# Fitting a nanobody to a MiaE-like protein

A tryptophan stands among alanines and arginines on a helical face of the target, a tRNA-(ms2io6A)-hydroxylase (MiaE)-like protein. Nearby lie an acidic helix and a proline-containing loop. Every structure and binding effect described here is computed, not measured.

Target sequence: MARWFARRRRPGTQTPRLRSREDAVQATRVDLHELAPSTADYLGQVAQLQLGFFMTLSFAVEHAPNDADRETVAEAAATALRKHQALLAWLRRTSDDPGAVLEPYARTRDEFQAILRTGTWDELLLGVLVARGFLDEFFAQLARGLDGADARDLAAIVAPGPEEDPLVGILHRVIATHPERASTLAMWGRRLLGDTMLVARSALVTESKALPDDARVEPVYTELIANHTRRMDALGLTA

Starting nanobody: DVQLQASGGGSVQAGGSLRLSCVASQNISTFYFMGWYRQVPGSQRERVALIFLDDPNYAGSVEGRFTISRDNAKNSIYLQMNNLKPEDSAVYYCRALGDDDYWGQGTQVTVSS

Here is the predicted structure of the unmutated complex.
């Protein structure tokens, strides 16, 4: 399942002595928005990811343990659907063939959403919280590097809202009621962050010789990882 | 066809305030987002403020000074502009994205030092 997410990290043969000097060249790092793809590739990827979140949350709505939780998860699903619809409206304005823009990213959507659905209902919700929290911020920052006078406004559509994610309340209650679940949820969150970062990396302009490999872009994730840690801390889970 | 009517522009001294209004010819809940843009002659239009899913988003140069709001009952959005600066002088346009991309005719804002 995760073979296309699983990339071999670079060998540790970069001796700490020599690689330490290369790692110390932090002042030459690129900002995330400098790695932005074409607007078409951006739209295709993000529209498909939002549809995938809607599909997964719709599954969670059907399987909710009670109607209060069902209503909360339905609200989360509606947000993903609204983002998808706004991105589609944008794509239809700018493309003669929106289907062709979307098609290359449908398999990645399905494979990532299948990973999110592998666990129990509470694990599914945590996975969505982790993935959506990271990817919404990531793609909002990436949008600021898009070409075109108005394409950077896509950040406003994609960005997380100022209010707390509605899934947090459910997860707080689950952990408070079933504290034995905390270690499993924490481990799941850490694994999901890894898979989520691979999805984010696949969106960057890092083809062959265009830009340096992960070693130069990893510091760009620092703020995103810090925000992920804060979300996990808010639930009482170790990141 | 959708019509957007922008108004409320004018001349003020630096530090002053203005409130822009934009009235749509249809229910604004049918739009995916609405916002305010501005243009200085010889430059491209730039986003000032945008509202999506009730969440405002602002250009860094106006954050803390400008507030976008929406009134669904009046089919309107507003831009409250406080602590105006000479660099805020521009033609302000409202925009709505729905089944197409709609723009108002613009209203002039002039801030004198």
């Amino acid at each position: 399942m995760a073979r296309w997410f699983a990339r071999r990290r670079r060998p540790g043969t970069q001796t700490p002595r020599l690689r330490s000097r290369e790692d110390a060249v932090q002042a030459t790092r690129v900002d995330l928005h400098e790695l932005a793809p074409s607007t078409a590739d951006y739209l295709g990827q993000v529209a498909q990811l939002q549809l995938g979140f809607f599909m997964t949350l719709s599954f969670a709505v059907e399987h909710a343990p009670n109607d209060a939780d069902r209503e909360t998860v339905a609200e989360a699903a509606a947000t993903a659907l609204r983002k998808h619809q706004a991105l589609l409206a944008w794509l239809r304005r700018t493309s003669d063939d929106p289907g062709a823009v979307l098609e290359p990213y449908a398999r990645t959507r399905d494979e990532f959403q299948a990973i999110l659905r592998t666990g129990t209902w509470d694990e599914l919700l945590l996975g969505v919280l982790v993935a959506r929290g990271f990817l919404d911020e990531f793609f909002a920052q990436l949008a600021r590097g898009l070409d075109g006078a108005d394409a950077r406004d896509l950040a406003a559509i994609v960005a997380p809202g100022p209010e707390e994610d509605p899934l947090v309340g459910i997860l707080h209650r689950v952990i408070a009621t079933h504290p034995e679940r905390a270690s499993t949820l924490a481990m799941w969150g850490r694994r999901l962050l890894g898979d989520t970062m691979l999805v984010a990396r696949s969106a960057l302009v890092t083809e062959s010789k265009a830009l340096p490999d992960d070693a130069r872009v990893e510091p760009v994730y620092t703020e995103l990882i810090a925000n992920h840690t804060r979300r996990m801390d808010a639930l009482g889970l170790t990141a | 066809d959708v019509q957007l009517q922008a108004s409320g522009g004018g001349s003020v001294q630096a530090g002053g305030s203005l409130r822009l209004s934009c009235v749509a010819s249809q229910n604004i809940s049918t739009f995916y987002f609405m916002g305010w843009y501005r243009q200085v002659p010889g430059s491209q239009r730039e986003r000032v403020a945008l509202i999506f899913l009730d969440d405002p988003n602002y250009a860094g140069s106006v954050e803390g000074r400008f507030t976008i709001s929406r009134d669904n009952a009046k089919n309107s959005i507003y831009l409250q502009m406080n602590n105006l600066k000479p660099e805020d002088s521009a033609v302000y346009y409202c925009r709505a994205l729905g089944d197409d991309d709609y723009w108002g005719q613009g209203t002039q804002v002039t801030v004198s030092s």

Numbering runs sequentially along each chain, not by an antibody scheme. Mutations are always in the binder, and each candidate is compared with the parent sequence, the best design so far.

## Contacts across the helices and loop

Would F33N/N57G disrupt binding to the target? Yes, it is predicted to do so severely. In the parent, CDR1's F33 rests against target W90 and I157, while CDR2's N57 meets target A156. The candidate cannot be placed reliably. A polar amide may suit the hydrophobic patch poorly, and glycine leaves no side chain for A156, but their effects cannot be separated.

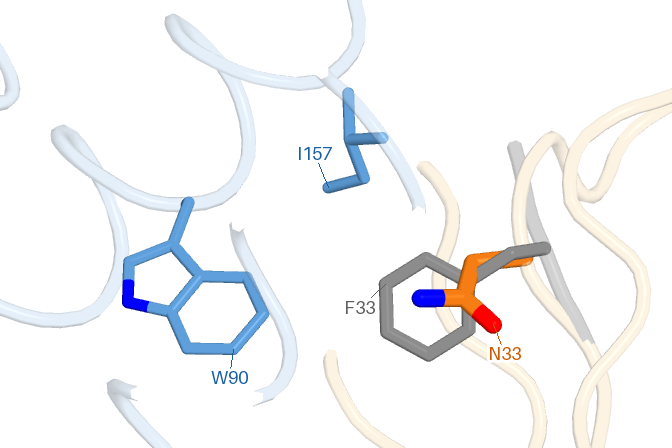
F33N near target W90 and I157, overlaid on the parent's pose, with the old side chain gray, the new one orange and target residues blue. Each close-up shows one of several predicted models, with close polar atoms joined by dashes; the text follows the consensus of the predictions, so the two can differ.

Does D55N/R95H bind less or more avidly than the parent sequence? Far less avidly, by prediction, and its position is uncertain. CDR2's D55 lies against target P162, and CDR3's R95 forms salt bridges with target D150 and D153. Histidine is shorter and mostly uncharged, so losing those bridges is a plausible cause, though neither mutation is tested alone.

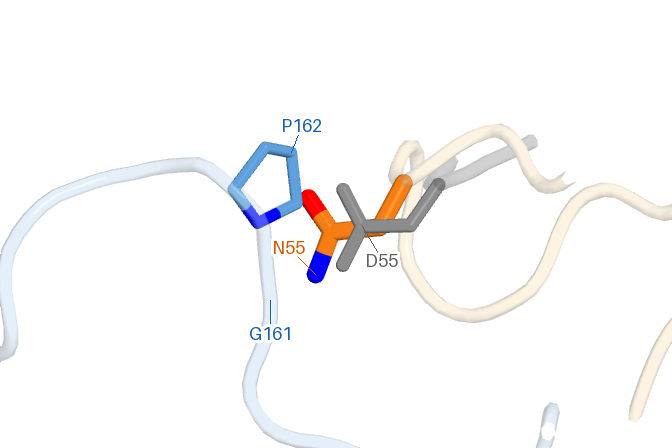
D55N beside target G161 and P162.

What does L53K/D101L do to binding? It greatly impairs predicted binding, leaving no dependable model of the complex. CDR2's L53 leans on target R82, where lysine could be repelled. CDR3's D101 sits against target R93 but also near the like-charged D150, so leucine might remove an attraction along with a repulsion.

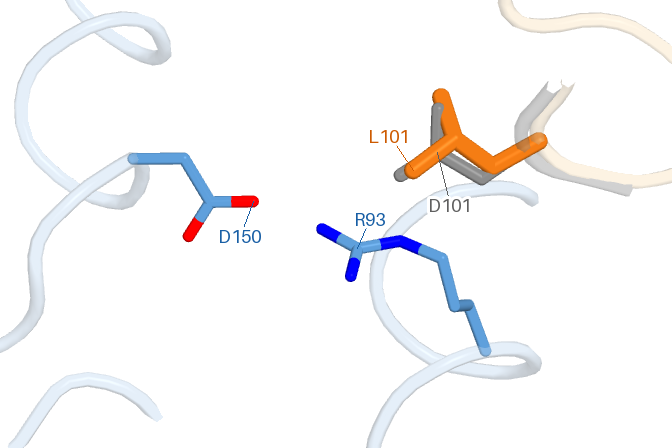
D101L near target R93 and D150, overlaid on the parent's pose.

Should Y32K/L53F be avoided? Yes, modelled binding drops sharply, and the binder finds no settled position. CDR1's Y32 covers target Q85, A86 and A89. Lysine would replace that broad ring with a flexible, charged chain, while phenylalanine may be too bulky where L53 meets target R82.

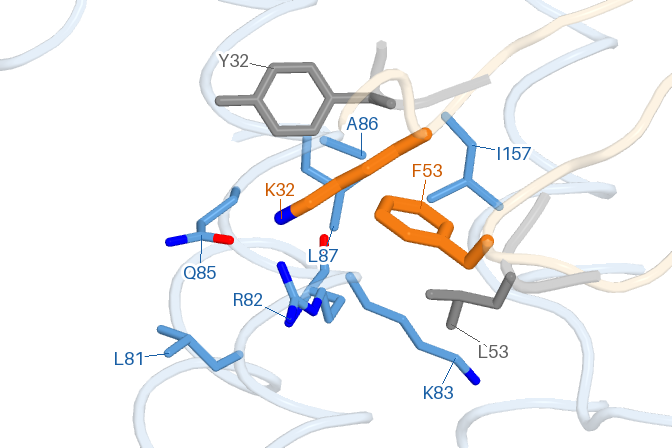
Y32K/L53F overlaid on the parent's pose, near target residues including R82, Q85 and A86.

Assume F33Y/F52L is introduced: is binding predicted to drop? Yes, steeply, and the new contacts cannot be trusted. CDR2's F52 spans target K83, A86 and I157, a gap that leucine may fill less well. Tyrosine at binder position 33 also adds a hydroxyl that could be awkward beside target W90 and I157.

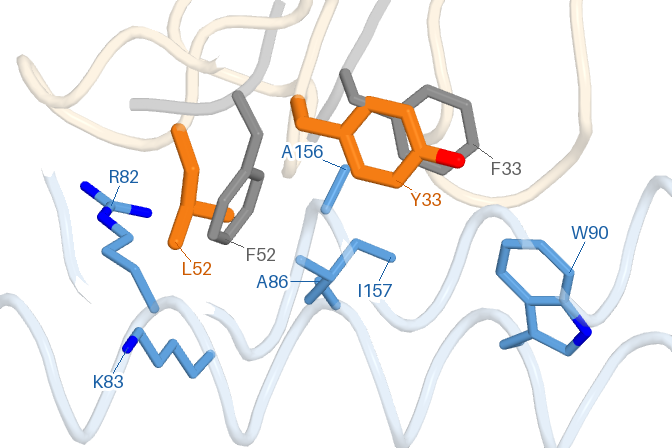
F33Y/F52L among target residues including K83, A86, W90 and I157.

Would Y32D/L53F disrupt binding? Yes, a large loss is predicted, again without a reliable placement. Aspartate offers little to the target alanines that Y32 covers. However, this candidate shares L53F with Y32K/L53F, so the phenylalanine beside target R82 could account for both results.

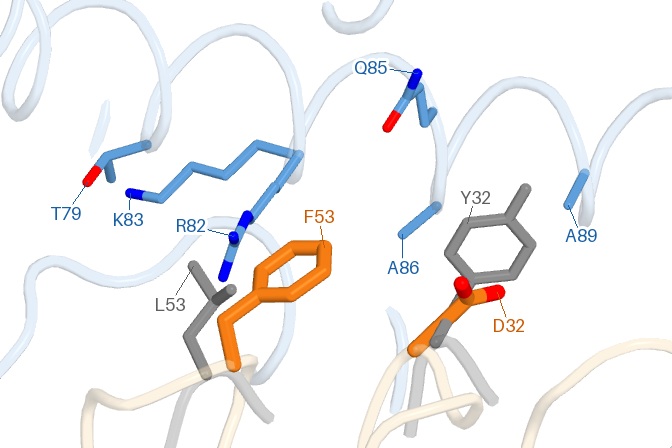
Y32D/L53F near target residues including R82, Q85, A86 and A89.

Is F52H/D55S a less or more avid binder than the parent? It is predicted to be far less avid, with no clear binding arrangement. Histidine keeps a ring between target K83, A86 and I157, but a smaller, more polar one, which may weaken hydrophobic packing. Serine also shortens the side chain facing target P162.

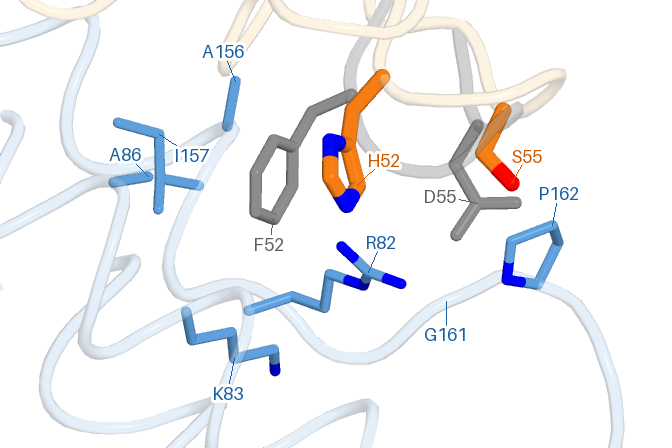
F52H/D55S overlaid on the parent's pose, near target residues including K83, A86, I157 and P162.

## Around the target's tryptophan

What does D54K/L97F do to binding? It greatly enhances predicted binding. CDR3's L97 reaches only target A89, whereas F97 lies against A89, W90 and R93. In CDR2, D54 has no lasting contact, and K54 brushes target E163. The larger ring probably fills more of the helical surface, and lysine suits an acidic neighbor, but the credit belongs to the pair. Both mutations enter the parent sequence.

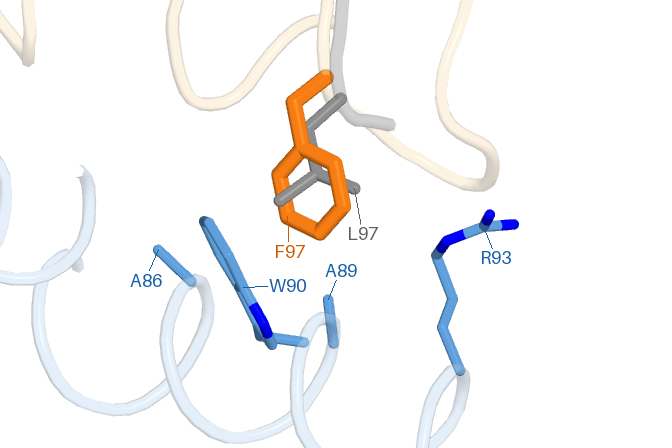
L97F beside target A86, A89, W90 and R93.

Should F33L/P56L be avoided? No, it boosts modelled binding, and both mutations are carried forward. F33 presses against target W90 and I157, while L33 only grazes W90, A156 and I157. CDR2 position 56 has no steady contact before or after, though binder L50 gains one with target D153. These contacts do not readily explain the gain. A smaller hydrophobic residue may leave room for F97, or removing proline may let CDR2 adjust.

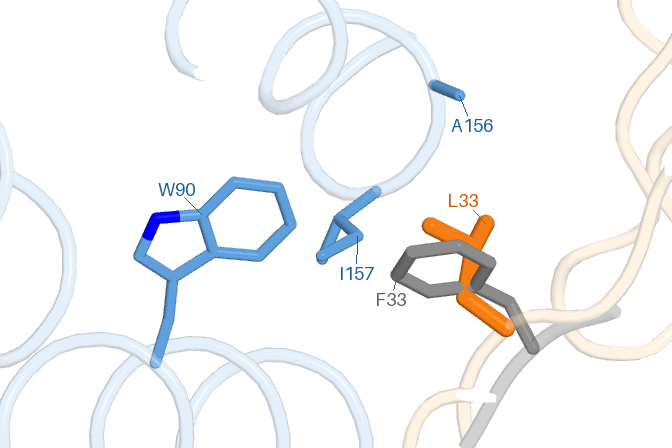
F33L beside target W90, A156 and I157.

## The acidic helix and its surroundings

If L50W/F52N is introduced, is binding predicted to drop? Yes, by a wide margin. CDR2's L50 rests on target D153 and A156, but W50 merely skims A156. N52 exchanges the phenylalanine's packing against target K83, A86 and I157 for hydrogen bonds to the backbone of A156 and I157.

Binder L33 and R47 gain contact with target A156, and F97 with I157. Meanwhile, binder N57 loses A156, and R95 loses both its bridge to target D150 and its unfavorable proximity to R93. The new contacts apparently cannot repay the lost packing and salt bridge.

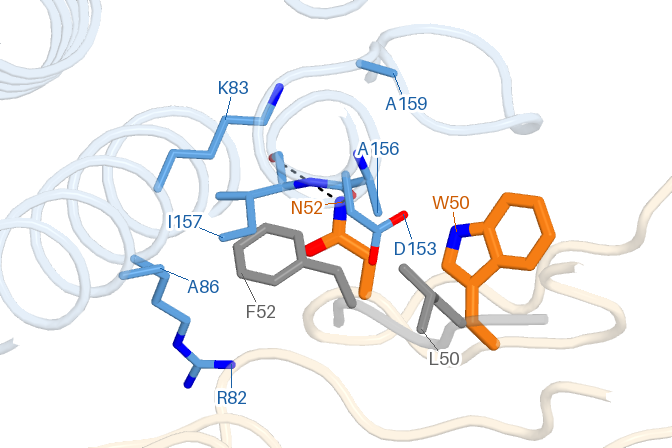
L50W/F52N among target residues including K83, A86, D153, A156 and I157.

Would Y32F/L50N disrupt binding? Yes, predicted binding weakens, though less drastically. F32 keeps the tyrosine's contacts, now target R82, Q85, A86 and A89. N50 forms a hydrogen bond to target D153 in place of leucine's packing on D153 and A156, and binder R95 again loses target D150. This points toward position 50 as the cause, without proving it.

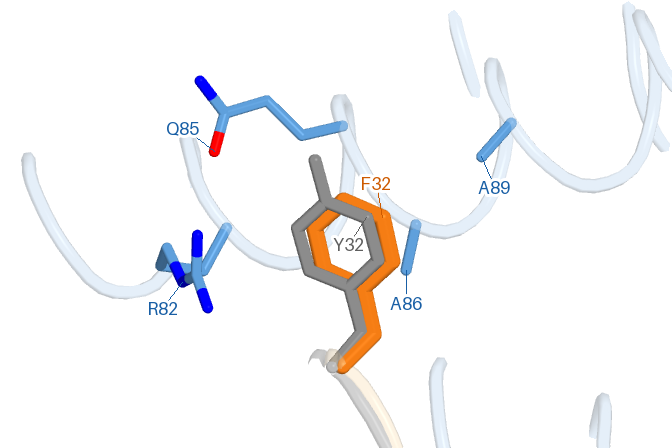
Y32F beside target R82, Q85, A86 and A89.

## The arginine-bearing helix and the loop

Does K54D/F97S bind less or more avidly than the parent? Far less avidly, according to the prediction, with no trustworthy placement. K54 lightly contacts target E75 and E163, which could repel a restored aspartate. Serine also lacks the surface that F97 lays over target A89 and W90. The result supports the value of K54 and F97 together but does not distinguish them.

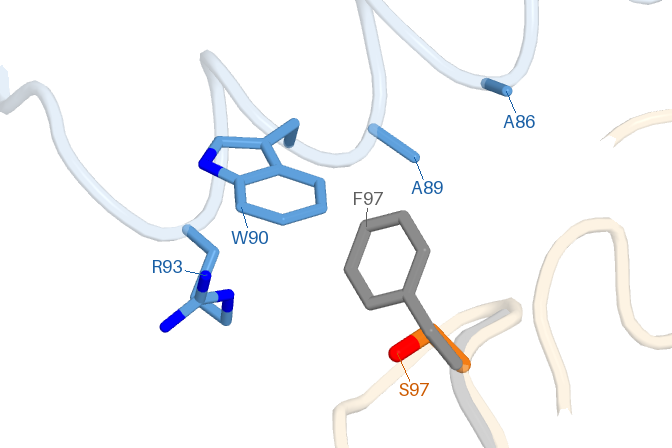
F97S near target A86, A89, W90 and R93, overlaid on the parent's pose.

What does Y32W/F97Y do to binding? It severely impairs computed binding. W32 keeps target R82, Q85 and A86 but loses A89. Y97 retains A89 and W90, reaches R93, and forms hydrogen bonds to the backbone of target A86 and W90. The contacts alone do not explain so large a loss, although the enlarged side chains may crowd the helix, or the hydroxyl may be costly to bury.

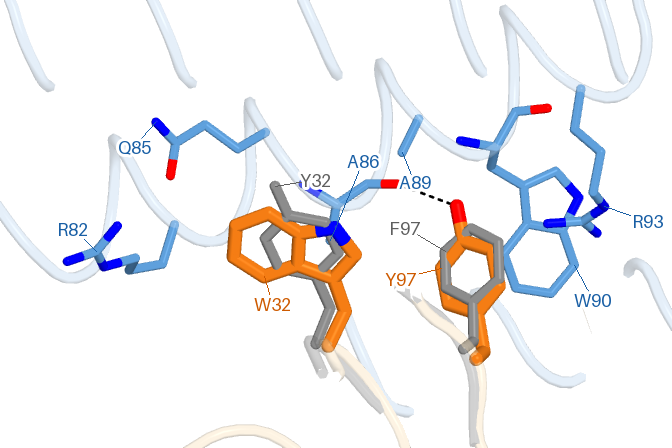
Y32W/F97Y along target R82, Q85, A86, A89, W90 and R93.

Should T30S/D55N be avoided? No, it improves predicted binding, and both mutations are kept. CDR1's T30 has no persistent contact, while S30 just reaches target R82. Binder S29 and F31 gain backbone hydrogen bonds to R82, and F52 now rests against it too. D55 lies on target G161 and P162, whereas N55 forms a hydrogen bond to the backbone of A159.

Serine may let CDR1 settle closer, and asparagine can donate a hydrogen bond where aspartate normally cannot. The presence of D55N here suggests that R95H drove the earlier loss, although the parent has since changed.

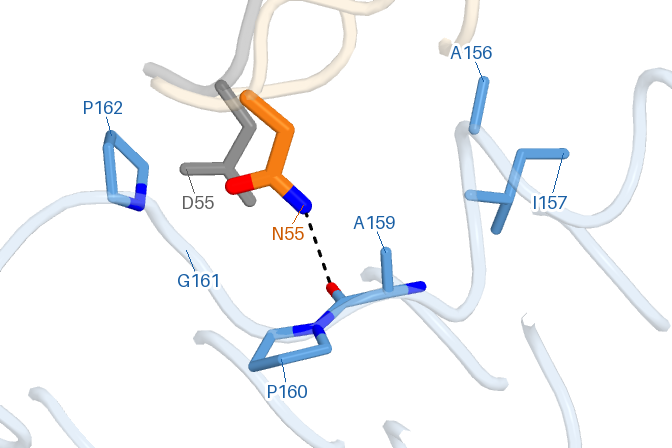
D55N beside target A156, I157 and the loop from A159 to P162.

## What the target favors

The best design carries T30S/F33L/D54K/D55N/P56L/L97F. It is predicted to bind far better than the starting nanobody, and its interface is modelled with confidence.

Final sequence: DVQLQASGGGSVQAGGSLRLSCVASQNISSFYLMGWYRQVPGSQRERVALIFLKNLNYAGSVEGRFTISRDNAKNSIYLQMNNLKPEDSAVYYCRAFGDDDYWGQGTQVTVSS

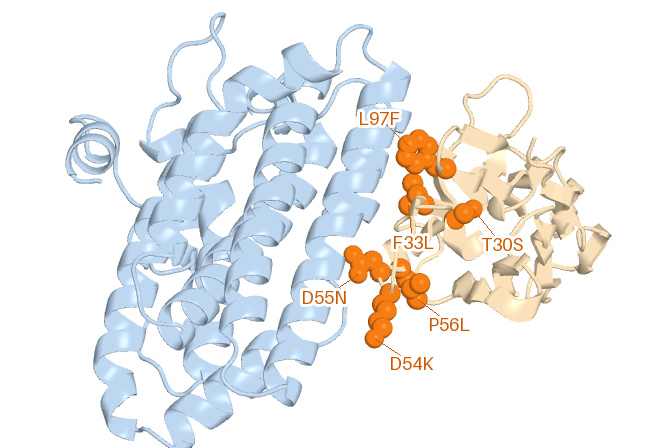
The final complex, with the target pale blue, the binder pale orange and side chains that differ from the start as orange spheres.

The predictions favor hydrophobic side chains of well-matched size across the helices. Binder F97 covers target A89 and W90, Y32 lies along R82, Q85, A86 and A89, and F52 spans R82, K83, A86 and I157. Leucines suit binder position 50, against target D153 and A156, and position 53, against T79 and R82. Position 33 accepts leucine and need not be aromatic.

Around this core, they favor complementary charges and hydrogen bonds. Binder R95 pairs with target D150 and D153, while framework R47 and Y37 also engage D153. Binder K54 bridges to target E163, and D101 to R93. Binder N55 meets the backbone of target A159, and the CDR1 backbone holds target R82.

They argue against charged residues at binder position 32, replacing F52 or L53, and giving up the positive charge at 95. Extra bulk at 32 or 50 and polar substitutions at 33, 50 or 97 also accompany predicted losses, even where new hydrogen bonds form. Because every candidate changes a pair of residues, each single-position preference remains an inference.